# Mutating an antibody against a Roadblock/LAMTOR2 domain

The binder, an antibody Fv, covered a surface made of a helix, a strand and two loops on a Roadblock/LAMTOR2 domain-containing protein from Caldisericota. Every structure and outcome below was computed, and none has been checked by experiment.

Target sequence: MDTILNELSKVEGVRGVAIVSTDGLIVEANLPQDLDPDAVAGMCATSFRNSVTTAKVLGSGKVKHVLIETEMDFIIFSSIGNGFLAVVSSRKVNLGFLRIKIDKAVKEIKEKMLEE

Starting Fv: VH: EVKLVESGGGLVQPGGSLKLSCATSGFTFRKYNMYWVRQNSEKRLEWVAFIMGYSSKTFYADIVKGRFTISRDNAKNTLYLQMSRLKSEDTAMYYCTRKYSGITNNPFGVPGFYDWGQGTLVTVSA VL: DIQMTQTTSSLSASLGDRVTISCRASQDVVNFLNWYQQKPDGTVKLLIFYASNLASGVPSRFSGSGSGTDYSLTISNLEQEDIATYFCQQDLGRNKTFGGGTKLEIL

Co-folded model of the target and the binder:
């Protein structure tokens, strides 16, 4: 998992990556030193779960990705089954390229979790 | 049954060193972040440090940074706290803890310190 | 650091009473607020996480409420086993800080 996050962190514009369990526990992270991983995990998990509830109410099926577009950043949560991958990147990133890299990382994380 | 058992506490002089251990069982140790929390003589609880399961990245309270080192041995399911340059204000009962909700289908992603050991007492006195 | 204040350091109540213990944070903690019970023998137990959720094995007579900077733990129908000290704790800040505790005695 550490190798998967390291590769994703190398994408131009990416400022932080984390894997978070459905319980809001940080599983793995490459985050700036000034961010507390427990607080990041808890805040992201709350956001992700509210998005899951929204999709349920609307009958939209399972959440694949959540995008939060802020003034400075894109914040992306991508489901991995028993949790999610969180990515924070600059808004100047090529979003299409980033989503391809995220989809690859999600697939690899899921495969690694099945091996466990 | 989850068990956390701290050991290694004792009496030590100011400026001294001591290494605490926490033996764990009943869960997959390497998957969980582990924490040290202490309670001083005034009964105040203070978080000391935590260490991530897979990456073993470490985080410290400002009051112990540079003096304490948290570590883990995933093969032995054991958490450690190496304490150096001890001061009288480090006198406390030291607890090993794990964050968890106790709920497998928890709809909220912000767990607390669910599992606690019995503690080990560290006394720093001349 | 986010400071957690429990203004009431001790209180007394009778069996069957309802009590409320308050906790104030120095800034909005976005419901990242936990409550713990410490029995006289030193045993610590998580009661409430994320402001209002009961941890596994905790009786339903315990409840948590509040938001922003102001949070409360309510214990209804007090029982003898509820003699303990109750601590709030925040998980938003870099340091995970605890309140000073509120000691509950039952007459």
């Amino acid at each position: 998992m550490d190798t998967i996050l390291n590769e994703l962190s190398k994408v131009e514009g990416v400022r932080g990556v984390a894997i978070v369990s459905t319980d809001g526990l940080i599983v793995e992270a490459n985050l700036p030193q000034d961010l507390d991983p427990d607080a990041v995990a808890g805040m992201c998990a709350t956001s992700f779960r509210n998005s899951v509830t929204t999709a349920k109410v609307l009958g939209s099926g399972k959440v694949k990705h959540v995008l939060i577009e802020t003034e400075m950043d894109f914040i992306i949560f991508s489901s991995i089954g028993n949790g999610f991958l969180a990515v924070v990147s600059s808004r100047k990133v090529n979003l299409g390229f980033l989503r391809i890299k995220i989809d690859k990382a999600v697939k690899e994380i899921k495969e690694k979790m099945l091996e466990e | 049954e989850v068990k956390l058992v701290e050991s290694g506490g004792g009496l030590v002089q100011p400026g001294g060193s001591l290494k605490l251990s926490c033996a764990t069982s009943g869960f997959t140790f390497r998957k969980y972040n582990m924490y040290w929390v202490r309670q001083n003589s005034e009964k105040r609880l203070e978080w000391v440090a935590f260490i991530m399961g897979y990456s073993s990245k470490t985080f410290y309270a400002d009051i112990v940074k540079g003096r304490f080192t948290i570590s883990r041995d995933n093969a032995k399911n054991t958490l450690y706290l190496q304490m150096s340059r001890l001061k009288s204000e480090d006198t406390a009962m030291y607890y090993c803890t794990r964050k968890y909700s106790g709920i497998t289908n928890n709809p909220f992603g912000v767990p607390g310190f669910y599992d606690w050991g019995q503690g080990t007492l560290v006394t720093v006195s001349a | 650091d986010i400071q957690m204040t429990q203004t009431t350091s001790s209180l007394s109540a009778s069996l069957g009473d309802r009590v409320t213990i308050s906790c104030r944070a120095s800034q909005d903690v976005v419901n990242f607020l936990n409550w713990y019970q410490q029995k006289p023998d030193g045993t610590v137990k998580l009661l409430i996480f994320y402001a209002s959720n009961l941890a596994s094995g905790v009786p339903s007579r315990f409840s948590g409420s509040g938001s922003g900077t102001d949070y409360s733990l309510t214990i209804s129908n007090l029982e003898q086993e509820d003699i303990a000290t109750y601590f709030c704790q925040q998980d938003l800040g870099r340091n995970k800080t605890f309140g000073g505790g509120t000691k509950l005695e039952i007459l």

Heavy and light chain residues carry the prefixes H: and L:, numbered sequentially along each chain, and unprefixed residues belong to the target. The covered helix ran from Pro37 to Arg49, the strand from Val27 to Asn30, and the loops from Thr22 to Ile26 and Gln33 to Asp36. Each variant was built on and compared with the parent, the best design up to that point.

## Variant 1

H:Asn33Leu + H:Tyr35Ser + H:Tyr54Asn + L:Tyr50Trp was expected to hurt badly. In the parent, H:Tyr35 of CDR-H1 hydrogen-bonded to Asp38 and H:Tyr54 of CDR-H2 rested on Val27, while the other two positions only grazed the target. Shortening those tyrosines may have removed useful support, but the variant could not be placed reliably, so its contacts were unknown.

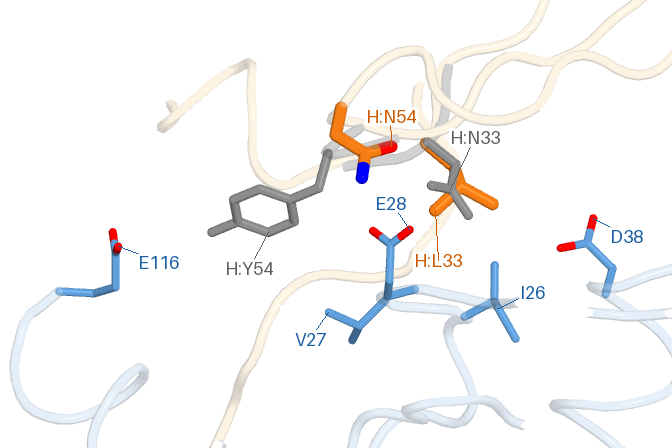
H:Tyr54Asn and H:Asn33Leu are laid onto the parent's pose near Ile26, Val27 and Asp38, with old side chains gray, new ones orange and target residues blue. Here and below, any dashes link polar atoms that lie close in one sampled model; some don't hold up in repeat predictions, and the text doesn't count them.

## Variant 2

With H:Ser55Tyr + L:Phe32Thr, predicted binding stayed about level, and the parent was kept. H:Tyr55 traded a backbone hydrogen bond with Glu28 for packing against Met1 and Glu28. In CDR-L1, the small threonine gave up the phenylalanine's contact with Gly42 and Met43, but L:Tyr50 now leaned on Met43. Gains and losses may have cancelled.

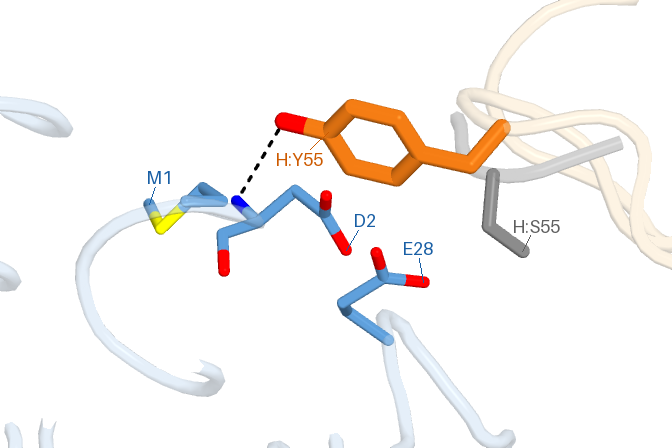
H:Ser55Tyr is shown with Met1, Asp2 and Glu28.

## Variant 3

H:Phe50Gly + L:Phe32Tyr made binding less likely, by the model. H:Phe50 of CDR-H2 had covered Pro37, a nonpolar contact that glycine cannot supply. The tyrosine added a hydroxyl to the ring that had met Gly42 and Met43. Either could have mattered, and the variant's pose was too uncertain to tell.

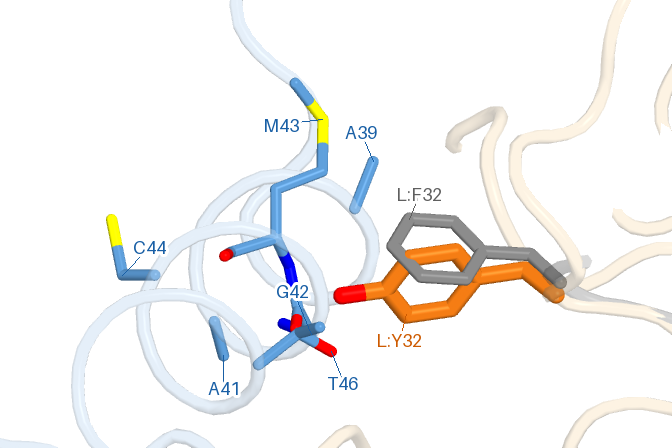
L:Phe32Tyr is laid onto the parent's pose near Ala39, Gly42 and Met43.

## Variant 4

The model rated H:Asn33Lys + H:Ser101Thr + H:Val110Pro far less likely to bind. Of the original residues, only H:Val110 in CDR-H3 had made a firm contact, against Gly42. Proline restricts the backbone and might have bent this loop, though no dependable pose emerged to support the idea.

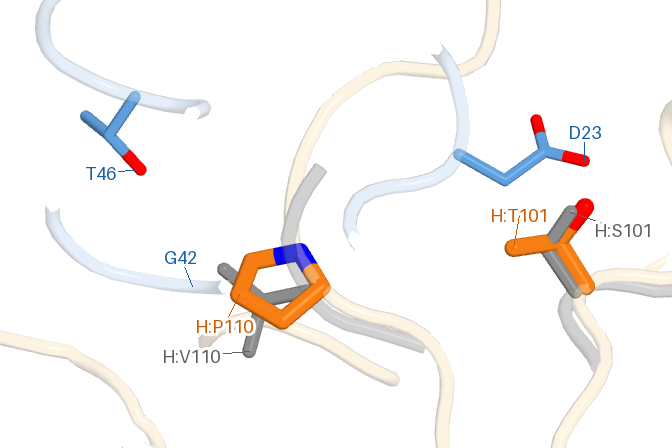
H:Val110Pro and H:Ser101Thr are laid onto the parent's pose near Asp23, Gly42 and Thr46.

## Variant 5

H:Gly109Tyr was expected to help, and this variant became the parent. The CDR-H3 glycine had only brushed the area between the helix and the Asp23 loop. Tyrosine settled against Asp23, Gly24, Ala45 and Arg49, hydrogen-bonding to Arg49 and, through its backbone, to Thr46. The small side chain of Ala45 and the absence of one at Gly24 probably left room for a large residue.

The pose also shifted. H:Asn33 gained a hydrogen bond to Asp38 and H:Lys57 formed salt bridges with Asp2 and Glu28, while H:Phe59, H:Val110 and H:Pro111 lost packing contacts.

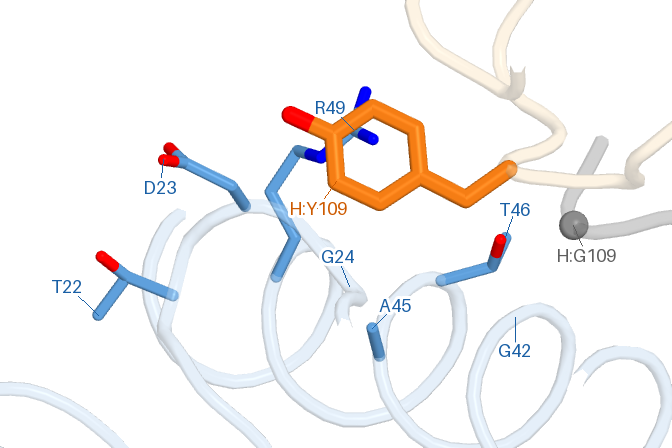
H:Gly109Tyr is shown with Asp23, Gly24, Ala45, Thr46 and Arg49, the old binder laid onto the new pose.

## Variant 6

H:Asn33Lys + H:Tyr54Thr + H:Lys99Trp + H:Phe108Thr was expected to hurt. H:Lys33 made a salt bridge with Asp38, but H:Trp99 exchanged the lysine's bridge to Asp36 for a hydrogen bond to Asp38. H:Thr54 no longer held Val27, and position H:108 moved from Met43 to Thr46. The pose shifted, undoing contacts of H:Tyr32 with Leu25, H:Tyr35 with Asp38 and H:Phe50 with Pro37. New helix packing by H:Ile103 apparently did not compensate.

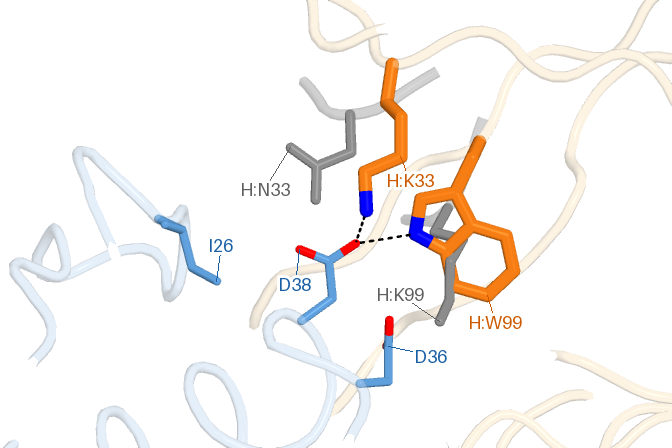
H:Asn33Lys and H:Lys99Trp are shown with Ile26, Asp36 and Asp38.

## Variant 7

By the model, L:Asp91Arg + L:Lys96Ser was less likely to bind than the parent. In CDR-L3, arginine replaced a negative charge near Asp36 with a salt bridge. Serine, however, lost the packing and salt bridge that L:Lys96 had made with the same aspartate. The placement of the positive charge may therefore have mattered more than relieving the repulsion.

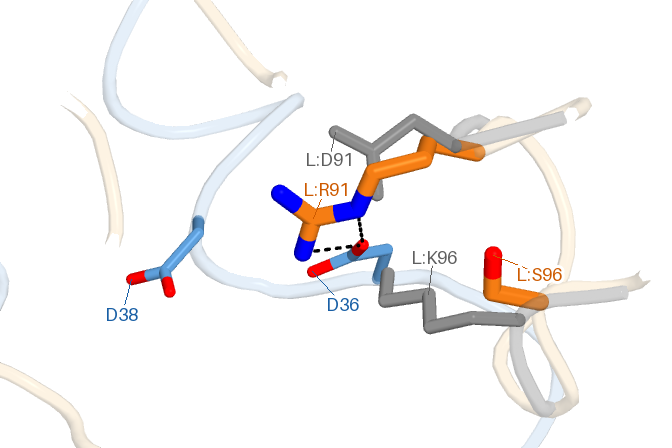
L:Asp91Arg and L:Lys96Ser are shown with Asp36 and Asp38.

## Variant 8

H:Tyr109Leu was expected to make little difference, so tyrosine stayed. Leucine kept the packing on Asp23, Gly24 and Ala45 and the backbone hydrogen bond to Thr46, but lost hold of Arg49. Nearby, H:Val110 regained Gly42. This suggested that filling the space mattered more than the tyrosine's ring or its bond to Arg49.

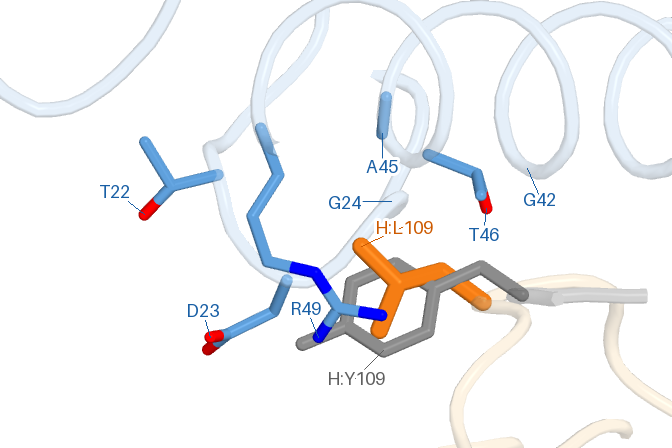
H:Tyr109Leu is shown with Asp23, Gly24, Ala45, Thr46 and Arg49.

## Variant 9

H:Ser101Arg + H:Pro111Phe + L:Gly93Arg was more likely to bind, by the model, and took over as parent. Where serine had made no lasting contact, H:Arg101 lay against Asp23 and hydrogen-bonded to its backbone. L:Arg93 packed on Asp34, which glycine had hardly reached, while H:Phe111 had no steady partner. Long, positive side chains plausibly suited these acidic loops, although neither arginine formed a salt bridge or was tested alone.

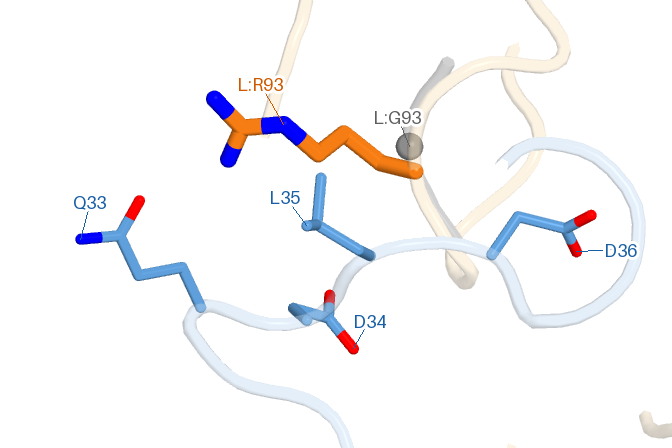
L:Gly93Arg is shown with Gln33, Asp34, Leu35 and Asp36.

## Variant 10

H:Lys31Gly + H:Ser55Asp + H:Lys57Arg + L:Leu92Pro was expected to hurt greatly. In CDR-H2, H:Asp55 replaced a hydrogen bond to Glu28 with a like charge beside it, a probable penalty. H:Arg57 kept the salt bridge to Glu28 but lost the lysine's hydrogen bonds to Asn30 and the Ala29 backbone. Position H:31 remained marginal, and L:Pro92 preserved a backbone bond with Asp36. Elsewhere, H:Lys99 lost its bridge to Asp38.

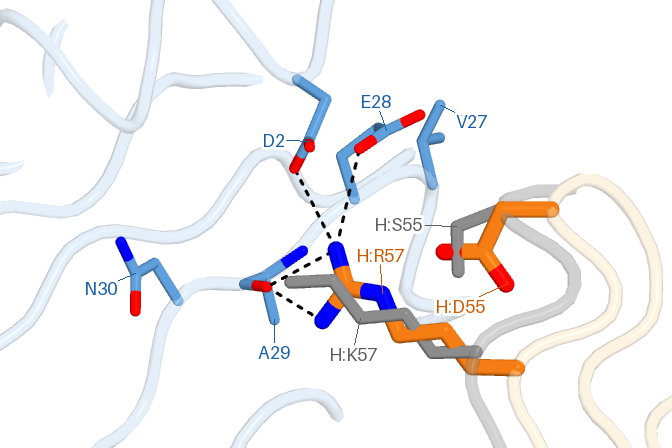
H:Lys57Arg and H:Ser55Asp are shown with Glu28, Ala29 and Asn30.

## Variant 11

Binding became much less likely, by the model, with H:Asn33Val + H:Tyr54Glu + L:Arg93Asn. H:Val33 touched Asp38 but could not hydrogen-bond to it as asparagine had. H:Glu54 largely lost Val27, and L:Asn93 largely lost Asp34. The bridge from H:Lys99 to Asp38 also disappeared. Adding a negative charge and removing a positive one probably suited this acidic surface poorly.

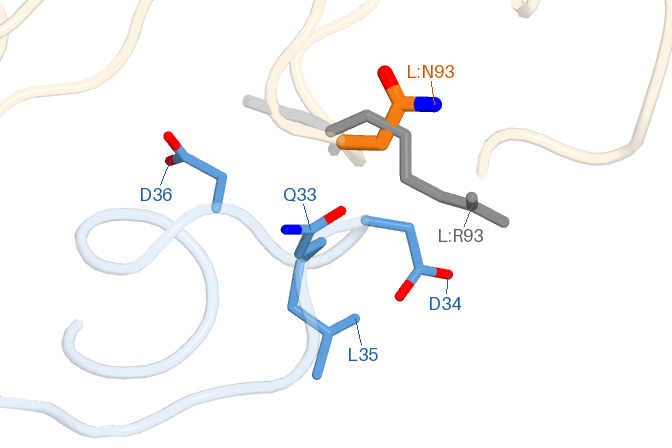
L:Arg93Asn is shown with Gln33, Asp34, Leu35 and Asp36.

## Variant 12

H:Lys57His + H:Lys99Arg + L:Asp91Glu was expected to hurt. H:Arg99 retained the salt bridges to Asp36 and Asp38, and L:Glu91 only skimmed Asp36 and Ala39. The clearest loss was at H:57, where histidine, shorter and mostly uncharged, gave up the lysine's bonds to Glu28, Ala29 and Asn30. H:Tyr109 also slipped off Gly42 and Met43, so the cause could not be narrowed to one position.

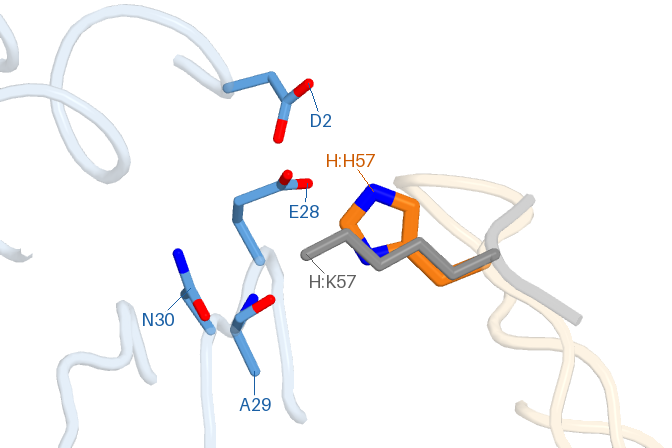
H:Lys57His is shown with Glu28, Ala29 and Asn30.

## Variant 13

H:Pro107Gly + H:Phe108Tyr + L:Val29Ile + L:Arg94Thr was expected to help and was carried forward. Unlike the proline, H:Gly107 made a backbone hydrogen bond to Arg49. Position H:108 moved from Gly24, Ala45 and Arg49 onto Met43 and Thr46, while H:Tyr109 regained Asp23, Ala45 and Thr46. Glycine's flexibility may have allowed this rearrangement.

In CDR-L3, arginine had bonded to the backbone of Leu31, Asp34 and Leu35. The compact L:Thr94 bonded to that of Gln33, Asp34 and Leu35 and also packed on Asp34, perhaps a closer fit to the loop. Position L:29 stayed out of contact.

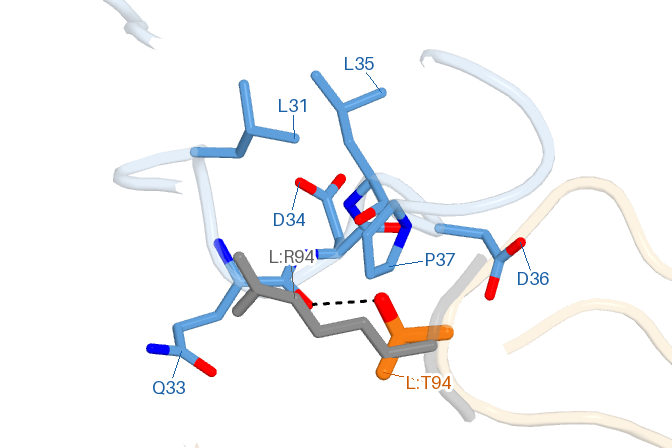
L:Arg94Thr is shown with Leu31, Gln33, Asp34 and Leu35.

## Variant 14

The model found H:Tyr54Gly + H:Lys57Ser + H:Tyr109Gly + L:Thr94Arg less likely to bind. The heavy chain mutations removed the packing on Val27, the hydrogen bond to the Ala29 backbone and all the steady contacts of H:109. L:Arg94 bonded extensively to the backbone from Leu31 to Leu35, which apparently could not offset those losses. The result fitted the earlier evidence for bulk at H:109.

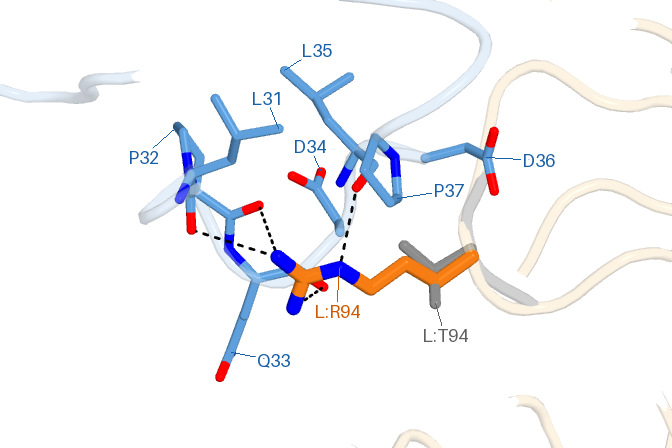
L:Thr94Arg is shown with the target stretch from Leu31 to Pro37.

## Variant 15

H:Gly102Gln + L:Leu92Tyr made binding more likely, by the model, and became the parent. H:102 had no steady contact before or after, and L:92 still only grazed Asp36 and Ala39. Elsewhere, H:Met52 and H:Phe59 gained packing on Pro37, and H:Phe111 lost Gly24. The mutated residues' own contacts did not explain the gain, which may have been indirect.

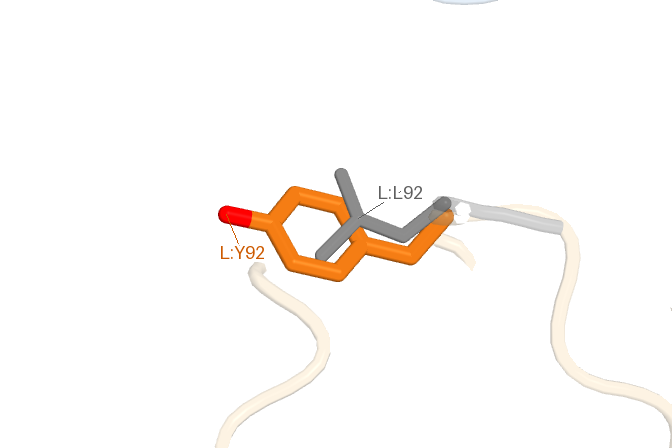
L:Leu92Tyr is shown with no target residue close enough to be drawn.

## Variant 16

H:Tyr54Phe + H:Gly107Phe + L:Phe32Val was expected to hurt severely. H:Phe54 still rested on Val27. H:Phe107 packed on Thr46 but lost the glycine's backbone bond to Arg49, and L:Val32 lost the ring's contact with Ala39 and Met43. H:Tyr108 also left Met43, and H:Lys99 lost its bridge to Asp38. A looser grip on the helix probably outweighed new salt bridges from H:Lys31 to Asp23 and H:Lys57 to Glu28.

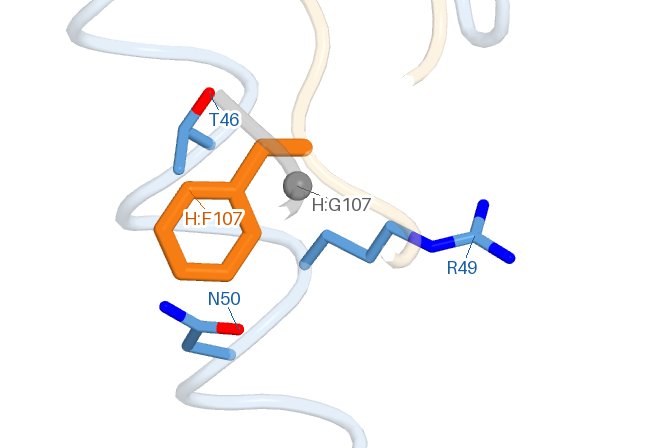
H:Gly107Phe is shown with Thr46, Arg49 and Asn50.

## The resulting design

Variant 15 was the best overall, combining the mutations of variants 5, 9, 13 and 15. By the model, it was far more likely to bind than the starting Fv, and its interface was predicted with confidence.

Final Fv: VH: EVKLVESGGGLVQPGGSLKLSCATSGFTFRKYNMYWVRQNSEKRLEWVAFIMGYSSKTFYADIVKGRFTISRDNAKNTLYLQMSRLKSEDTAMYYCTRKYRQITNNGYYVFGFYDWGQGTLVTVSA VL: DIQMTQTTSSLSASLGDRVTISCRASQDIVNFLNWYQQKPDGTVKLLIFYASNLASGVPSRFSGSGSGTDYSLTISNLEQEDIATYFCQQDYRTNKTFGGGTKLEIL

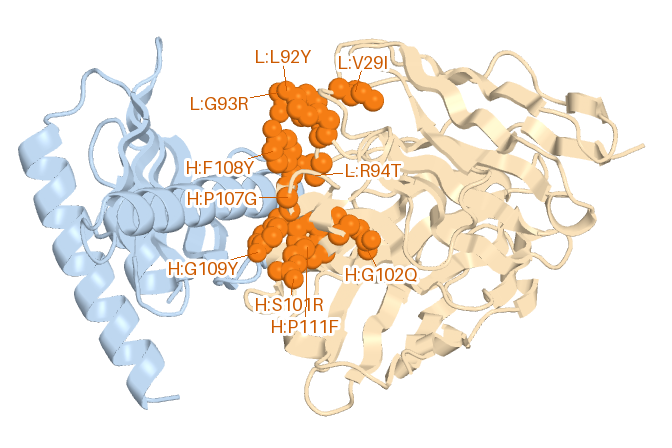
The whole final complex is shown with the target pale blue, the binder pale orange and side chains that differ from the start as orange spheres.

## What the target wanted from a binder

The predictions favored a bulky side chain at H:109, between the helix and the Asp23 loop, with tyrosine and leucine serving about equally. This was the only position tested alone, so the other preferences were less certain.

Around Asp36 and Asp38, they favored positive charges at H:Lys99 and L:Lys96 and hydrogen bond donors at H:Asn33 and H:Tyr35. H:Arg101, H:Lys57, L:Thr94 and H:Gly107 supplied hydrogen bonds involving backbone atoms around the site. Aromatic or nonpolar side chains covered the exposed hydrophobic residues: H:Tyr32 and H:Phe111 on Leu25, H:Tyr54 on Val27, H:Phe50, H:Met52 and H:Phe59 on Pro37, and H:Tyr108, L:Phe32 and L:Tyr50 on Met43.

The predictions argued against new acidic residues near Val27 and Glu28, and against shrinking the side chains on Val27 and Pro37. Every variant that replaced H:Asn33, H:Tyr54 or H:Lys57 also fared worse, though always with other mutations present.